# Fitting a nanobody to ribonuclease VapC

The surface this nanobody covers on VapC, a bacterial ribonuclease, is made of helices and their adjoining loops, with a mix of charged and hydrophobic side chains. All structures and binding effects here are model predictions, so experiments could tell a different story.

The target sequence: MKILDSDHCIAILRGRLDLQMQVGATEDLAVTSVSVAELMHGANRSQRPADNLARLDVLLAALVILPFDEATARRFGVLKAALEKSGSPLHDMDLQIASIALENNAPLVTHNRRHFSRIENLTREDWLAE

The starting nanobody: EVQLVESGGGVVQPGGSLRLSCAASGFTISNYIMYWYRQAAGIERELIASIPSNGLALYVDSVKGRFTISRDNSENTMYLQMNSLRAEDTGLYYCAAFNSRSENFWEGLDYWGQGTLVTVSS

Co-folded model of the target and the binder:
Amino acid sequence: MKILDSDHCIAILRGRLDLQMQVGATEDLAVTSVSVAELMHGANRSQRPADNLARLDVLLAALVILPFDEATARRFGVLKAALEKSGSPLHDMDLQIASIALENNAPLVTHNRRHFSRIENLTREDWLAE
Amino acid sequence: EVQLVESGGGVVQPGGSLRLSCAASGFTISNYIMYWYRQAAGIERELIASIPSNGLALYVDSVKGRFTISRDNSENTMYLQMNSLRAEDTGLYYCAAFNSRSENFWEGLDYWGQGTLVTVSS
């Protein structure tokens, strides 16, 4: 299982990312509920929210949606405190996404590799890099 | 002039099959994501399937396993194979297109067809 962030979800919706080249036929793809919130905000603030929500909903139906639950919240607390002590704080949404990825032992597929490089033991991939 | 023209609609009994075509003119579909939408009377149109120029076709749950979207870039045409049709599939079916290279993803789709009517009744 691999976890897509919002920029990879948008790339799929734009037709700029070929999922068949990146994953095997049996590998599950996931998205965090935190990234879904970001995508829902983008669609709902757009000029044509009904059409954009429809396109987003088709993508989301093909993904496993991973929640921010008690286990991930506990990991978030540990991770946030550690990063504060090391002087390397991150925004809460990025930490929530990372906590979900760590709890699921799954790679995070993101173009923002620099933001997530501060997080020890987080496997990262970037399918938008050249 | 850019056009999308749907065809293949008609009247069919429940459990029957239809194949819809969407022929494009005035542009080539090779750089476009192609979509099928449907609209029942009194309801907003809904996206039912999409197919990028390369990669995986996507479907809403209500049509998965029954409908197959396909495209033939050499014929500049998209298709929708509809099997196991139900009364709830009745509606006006539209094709639509979005340029994969567009910067304006959230601003909607570039081109729309006029629709072809599918009626599922006994």

Residues are numbered sequentially along each chain, not by an antibody scheme. Each mutant is built on, and compared with, the best design so far, called the template.

## 1. Asn54Val

Asn54 sits in the nanobody's second binding loop, CDR2. Its contacts are unknown, because the starting design cannot be placed reliably on VapC. The Asn54Val mutant's predicted binding roughly parallels the template's. It has no reliable pose either, and the starting design stays.

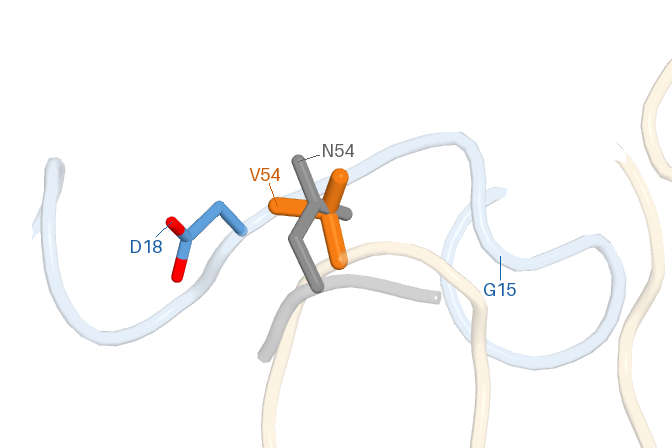
Asn54Val near target Gly15 and Asp18, with the old side chain gray, the new one orange and target residues blue. In every panel, a dashed line is a polar contact in that particular model; only those that persist from model to model count as bonds in the text.

## 2. Ser102Ala

Ser102, in the binder's CDR3, likewise has no contacts we can trust. The Ser102Ala change is predicted to help binding greatly, and it becomes the template. A definite pose emerges, with the backbone of Ala102 hydrogen-bonded to target Arg14. Serine could make that bond too, so alanine may act by favoring a suitable loop shape.

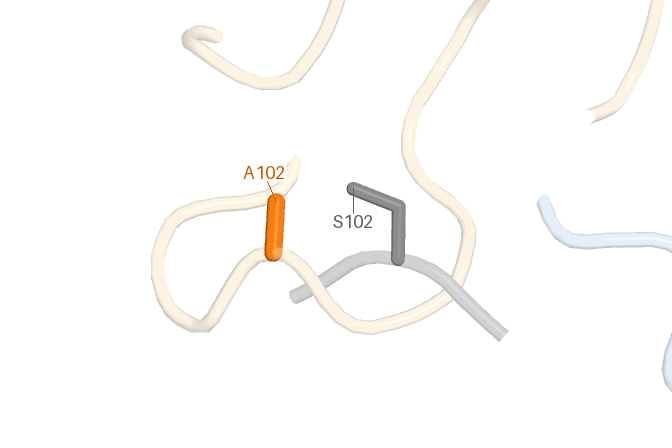
Ser102Ala, with no target residue near enough to draw.

## 3. Ile33Trp and Ser100Gln

Ile33 in CDR1 rests against target Arg14, while Ser100 in CDR3 hydrogen-bonds to it through the backbone. Evaluated together, Ile33Trp and Ser100Gln hurt predicted binding badly, and both are dropped. The pose becomes uncertain. Larger side chains may crowd the arginine, but neither mutation can be blamed individually.

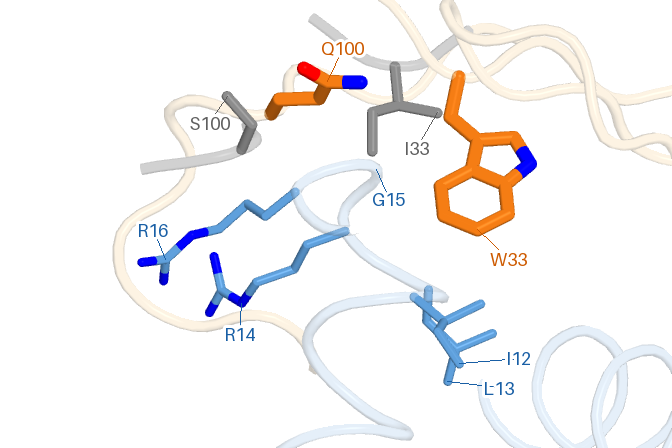
Ile33Trp and Ser100Gln beside the target stretch from Ile12 to Arg16.

## 4. Asn54Val

In the current template, binder Asn54 just grazes target Gly15. Here the Asn54Val mutant is expected to bind far less tightly, and it is set aside. Valine leans on target Asp18, the backbone bond from binder Ser100 moves from target Arg14 to Arg16, and binder Tyr37 loses target Asp51. The branched, nonpolar side chain seems to nudge the whole interface.

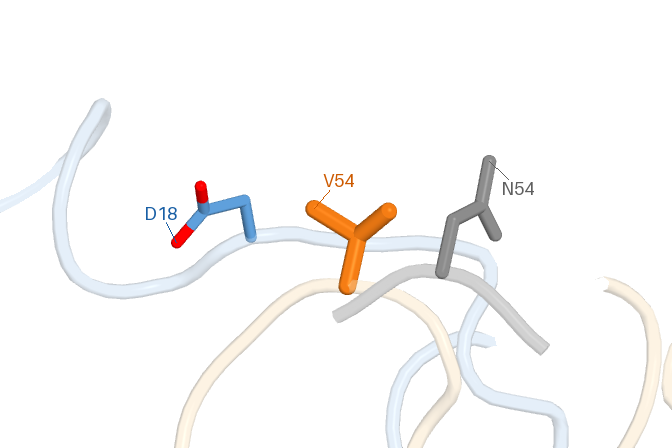
Asn54Val next to target Asp18.

## 5. Trp106Gln

Trp106 in CDR3 nestles among target Ile10, Leu39, Gly42, Ala43, Asn52 and Leu56, and its backbone hydrogen-bonds to Asn52. The Trp106Gln mutant underperforms the template in predicted binding, so tryptophan stays. The nanobody adopts a different pose, with the backbone of Gln106 bonded to target Arg14. A smaller, polar side chain probably cannot fill the largely hydrophobic site the ring occupied.

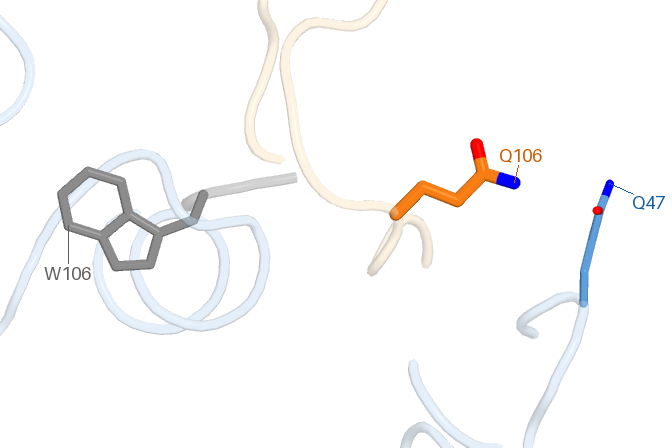
Trp106Gln near target Gln47, with the old binder overlaid on the new pose.

## 6. Leu109Pro

Leu109, further along CDR3, lies against target Arg55. The Leu109Pro change hurts modelled binding and is not kept. Proline finds no lasting contact. Elsewhere some packing is gained, but binder Tyr37 loses target Asp51, and binder Arg101 approaches the similarly charged target Arg16. Proline's rigid backbone may distort the loop.

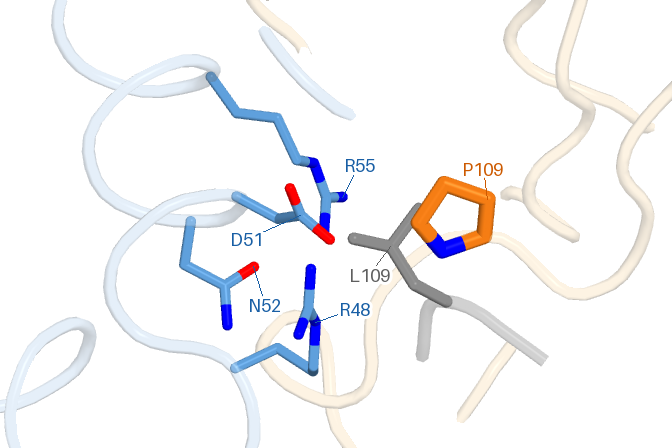
Leu109Pro with target Arg48, Asp51, Asn52 and Arg55.

## 7. Ser100Ala

Binder Ser100 reaches target Arg14 through a backbone hydrogen bond. On evaluation, Ser100Ala helps predicted binding, and it joins Ser102Ala in the template. Alanine only brushes the arginine, and some packing against target Asp51 and Arg48 disappears. The benefit may lie in CDR2, where Pro52 now meets target Gly15 and Asn54 hydrogen-bonds to the backbone of target Gly15 and Leu17. A small change in one loop can apparently reseat another.

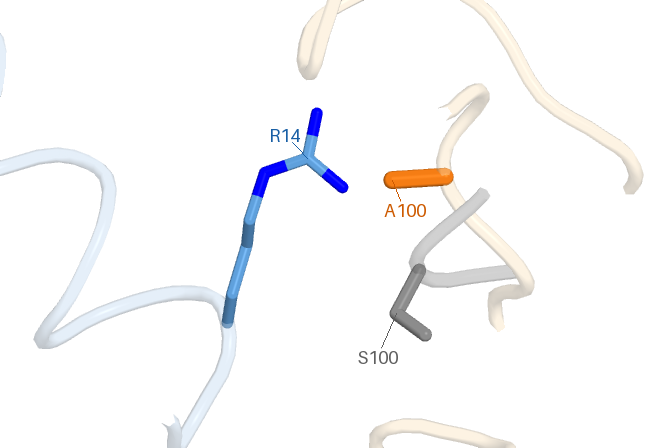
Ser100Ala beside target Arg14, with the old binder overlaid on the new pose.

## 8. Ile33Val

Binder Ile33 presses against target Arg14, and valine is one carbon smaller. Taken alone, Ile33Val is expected to bind less tightly than the template, which stands. Valine still touches the arginine, and binder Glu103 adds a backbone bond to it, but binder Asn54 loses its hydrogen bonds. Isoleucine may be a spacer that keeps CDR2 aligned.

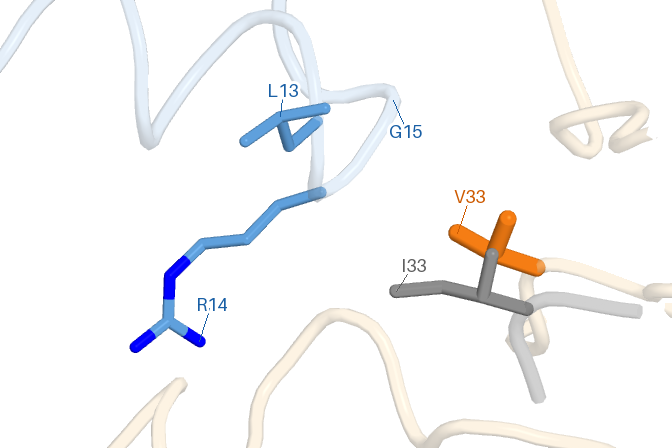
Ile33Val with target Leu13, Arg14 and Gly15.

## 9. Asn54Val

In this template, binder Asn54 sits against target Gly15 and bonds to the backbone of Gly15 and Leu17. The Asn54Val mutant's predicted binding falls far below the template's, so asparagine stays. No dependable pose remains. A likely reason is that valine's side chain cannot form hydrogen bonds with the target loop.

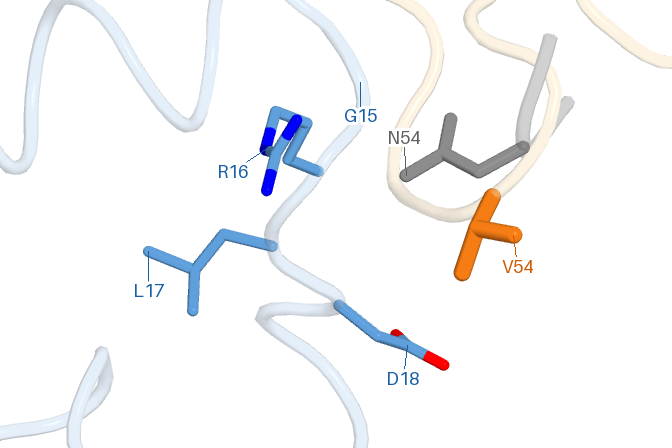
Asn54Val beside target Gly15, Arg16, Leu17 and Asp18.

## 10. Phe98Trp and Arg101Asp

In CDR3, Phe98 lies against target Arg55, and Arg101 skims target Arg14. The combined Phe98Trp and Arg101Asp change helps computed binding, and both enter the template. Trp98 spreads across target Asp51, Asn52 and Arg55, while Asp101 forms a salt bridge with target Arg16. Binder Trp106 gives up target Leu56. A broader ring and a negative charge facing an arginine-rich loop are both plausible gains, but their shares cannot be separated.

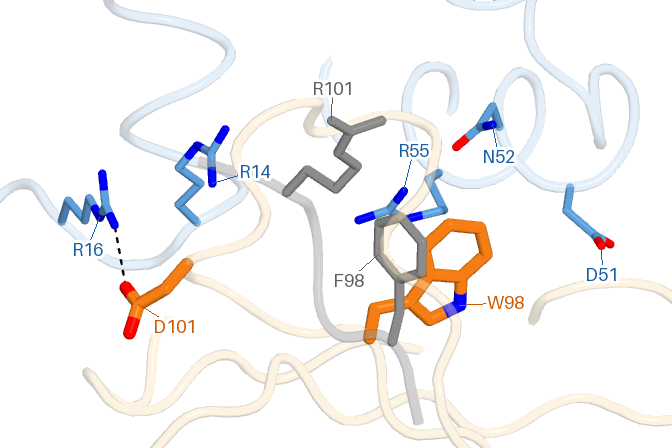
Phe98Trp and Arg101Asp with target Arg14, Arg16, Asp51, Asn52 and Arg55.

## 11. Asp101Arg and Leu109Pro

Binder Asp101 pairs with target Arg16, and binder Leu109 now rests on target Arg48. Assessed as a pair, Asp101Arg and Leu109Pro hurt predicted binding, and neither is kept. The salt bridge goes, leaving Arg101 in glancing contact with target Arg14. Proline still meets target Arg48, but binder Glu107 lets go of target Ser46 and Gln47. Leu109Pro was already unfavorable alone, so this does not establish what the salt bridge is worth.

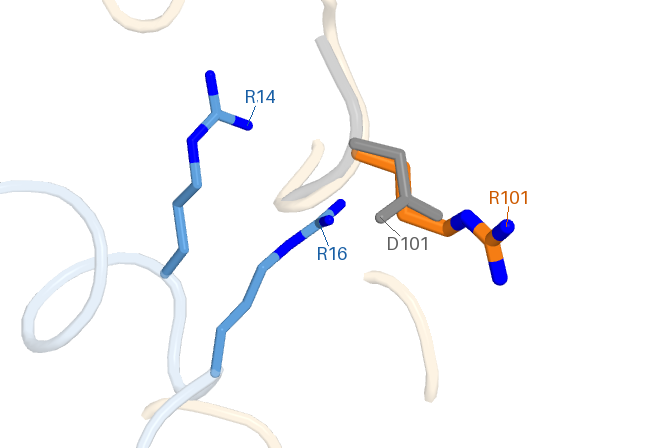
Asp101Arg near target Arg14 and Arg16.

## 12. Tyr35Met

Tyr35 in CDR1 lies along target Arg55 and hydrogen-bonds to it. On its own, Tyr35Met is expected to bind less tightly, so the template is unchanged. Methionine keeps the packing without the bond. Target Asp51 trades binder Arg45 and Trp98 for binder Tyr37, and binder Asn54 loses its bond to target Leu17. These wider shifts may matter more than the local change.

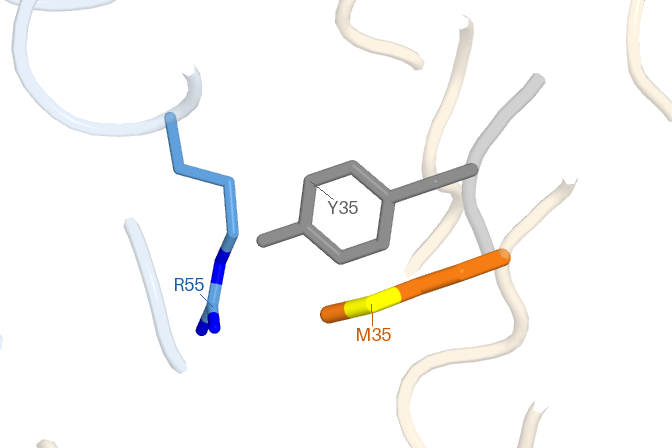
Tyr35Met next to target Arg55.

## 13. Ile33Leu

Ile33Leu keeps the size of the binder side chain resting on target Arg14 but moves its branch point. The mutant underperforms the template by a wide margin in predicted binding and is discarded. Leucine touches target Leu13 as well as Arg14, yet binder Asn54 loses its hold on target Gly15 and Leu17. As with valine, the shape at position 33 seems to govern how CDR2 sits.

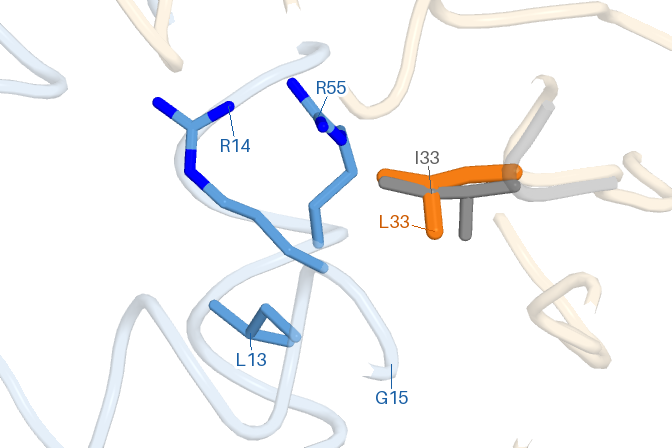
Ile33Leu with target Leu13, Arg14, Gly15 and Arg55.

## 14. Asn54Arg

Binder Asn54 bonds to the target backbone at Gly15 and Leu17, and arginine offers a longer, charged hydrogen-bond donor. The Asn54Arg change hurts predicted binding severely and is not carried forward. Arginine makes only faint contact with target Gly15 and Arg16. It is probably too long to reproduce the bonds, and its charge may suit this positive loop poorly.

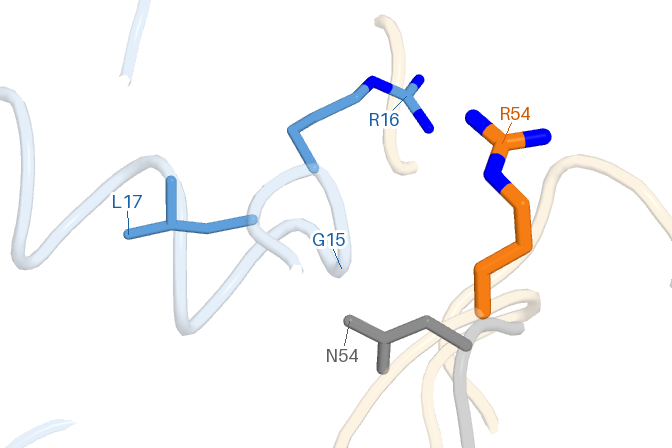
Asn54Arg beside target Gly15, Arg16 and Leu17.

## 15. Tyr35Gln

Binder Tyr35 gives target Arg55 both packing and a hydrogen bond. When evaluated, Tyr35Gln neither helps nor hurts predicted binding appreciably, and the template stays. Glutamine hardly reaches the arginine, so tyrosine's contacts appear dispensable. The contacts do not explain why glutamine is tolerated when methionine is not.

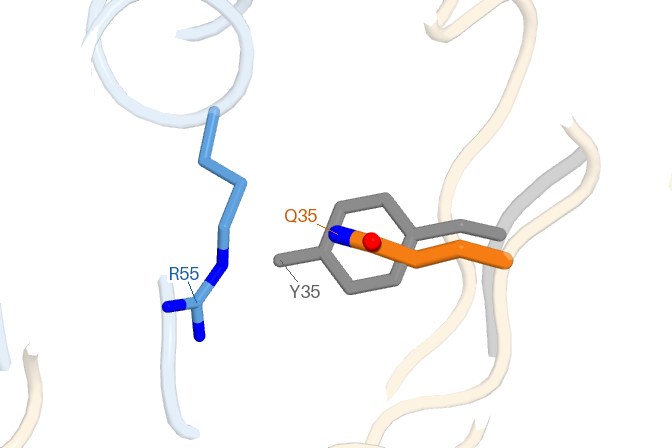
Tyr35Gln next to target Arg55.

## What VapC wants from a binder

The best design is mutant 10, carrying Phe98Trp, Ser100Ala, Arg101Asp and Ser102Ala. It has a confidently modelled interface and is predicted to bind far better than the start.

Its sequence: EVQLVESGGGVVQPGGSLRLSCAASGFTISNYIMYWYRQAAGIERELIASIPSNGLALYVDSVKGRFTISRDNSENTMYLQMNSLRAEDTGLYYCAAWNADAENFWEGLDYWGQGTLVTVSS

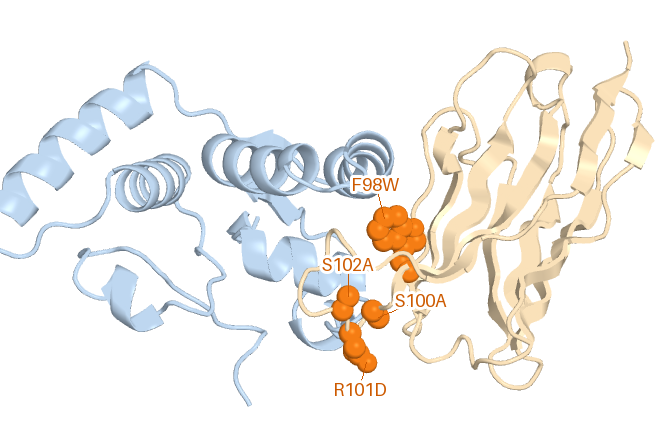
The final complex, with VapC pale blue, the nanobody pale orange and side chains that differ from the start as orange spheres.

Against the target's helices, the predictions favor large hydrophobic side chains. Binder Trp106 is the clearest case, lodged by target Ile10, Leu39 and Ala43. Its neighbor Phe105 also packs broadly, though it was never varied. Trp98 is favored together with Asp101, which complements target Arg16.

At the target's Arg14 to Leu17 stretch, they favor a precise fit: small alanines at binder positions 100 and 102, isoleucine at 33, and the short amide of Asn54 bonding to exposed backbone. Binder position 35 accepts tyrosine or glutamine.

They disfavor glutamine at 106, proline at 109, methionine at 35, and valine or arginine at 54. Even valine and leucine at 33 are best avoided, since a conservative swap can keep its own contact while undoing hydrogen bonds in a neighboring loop.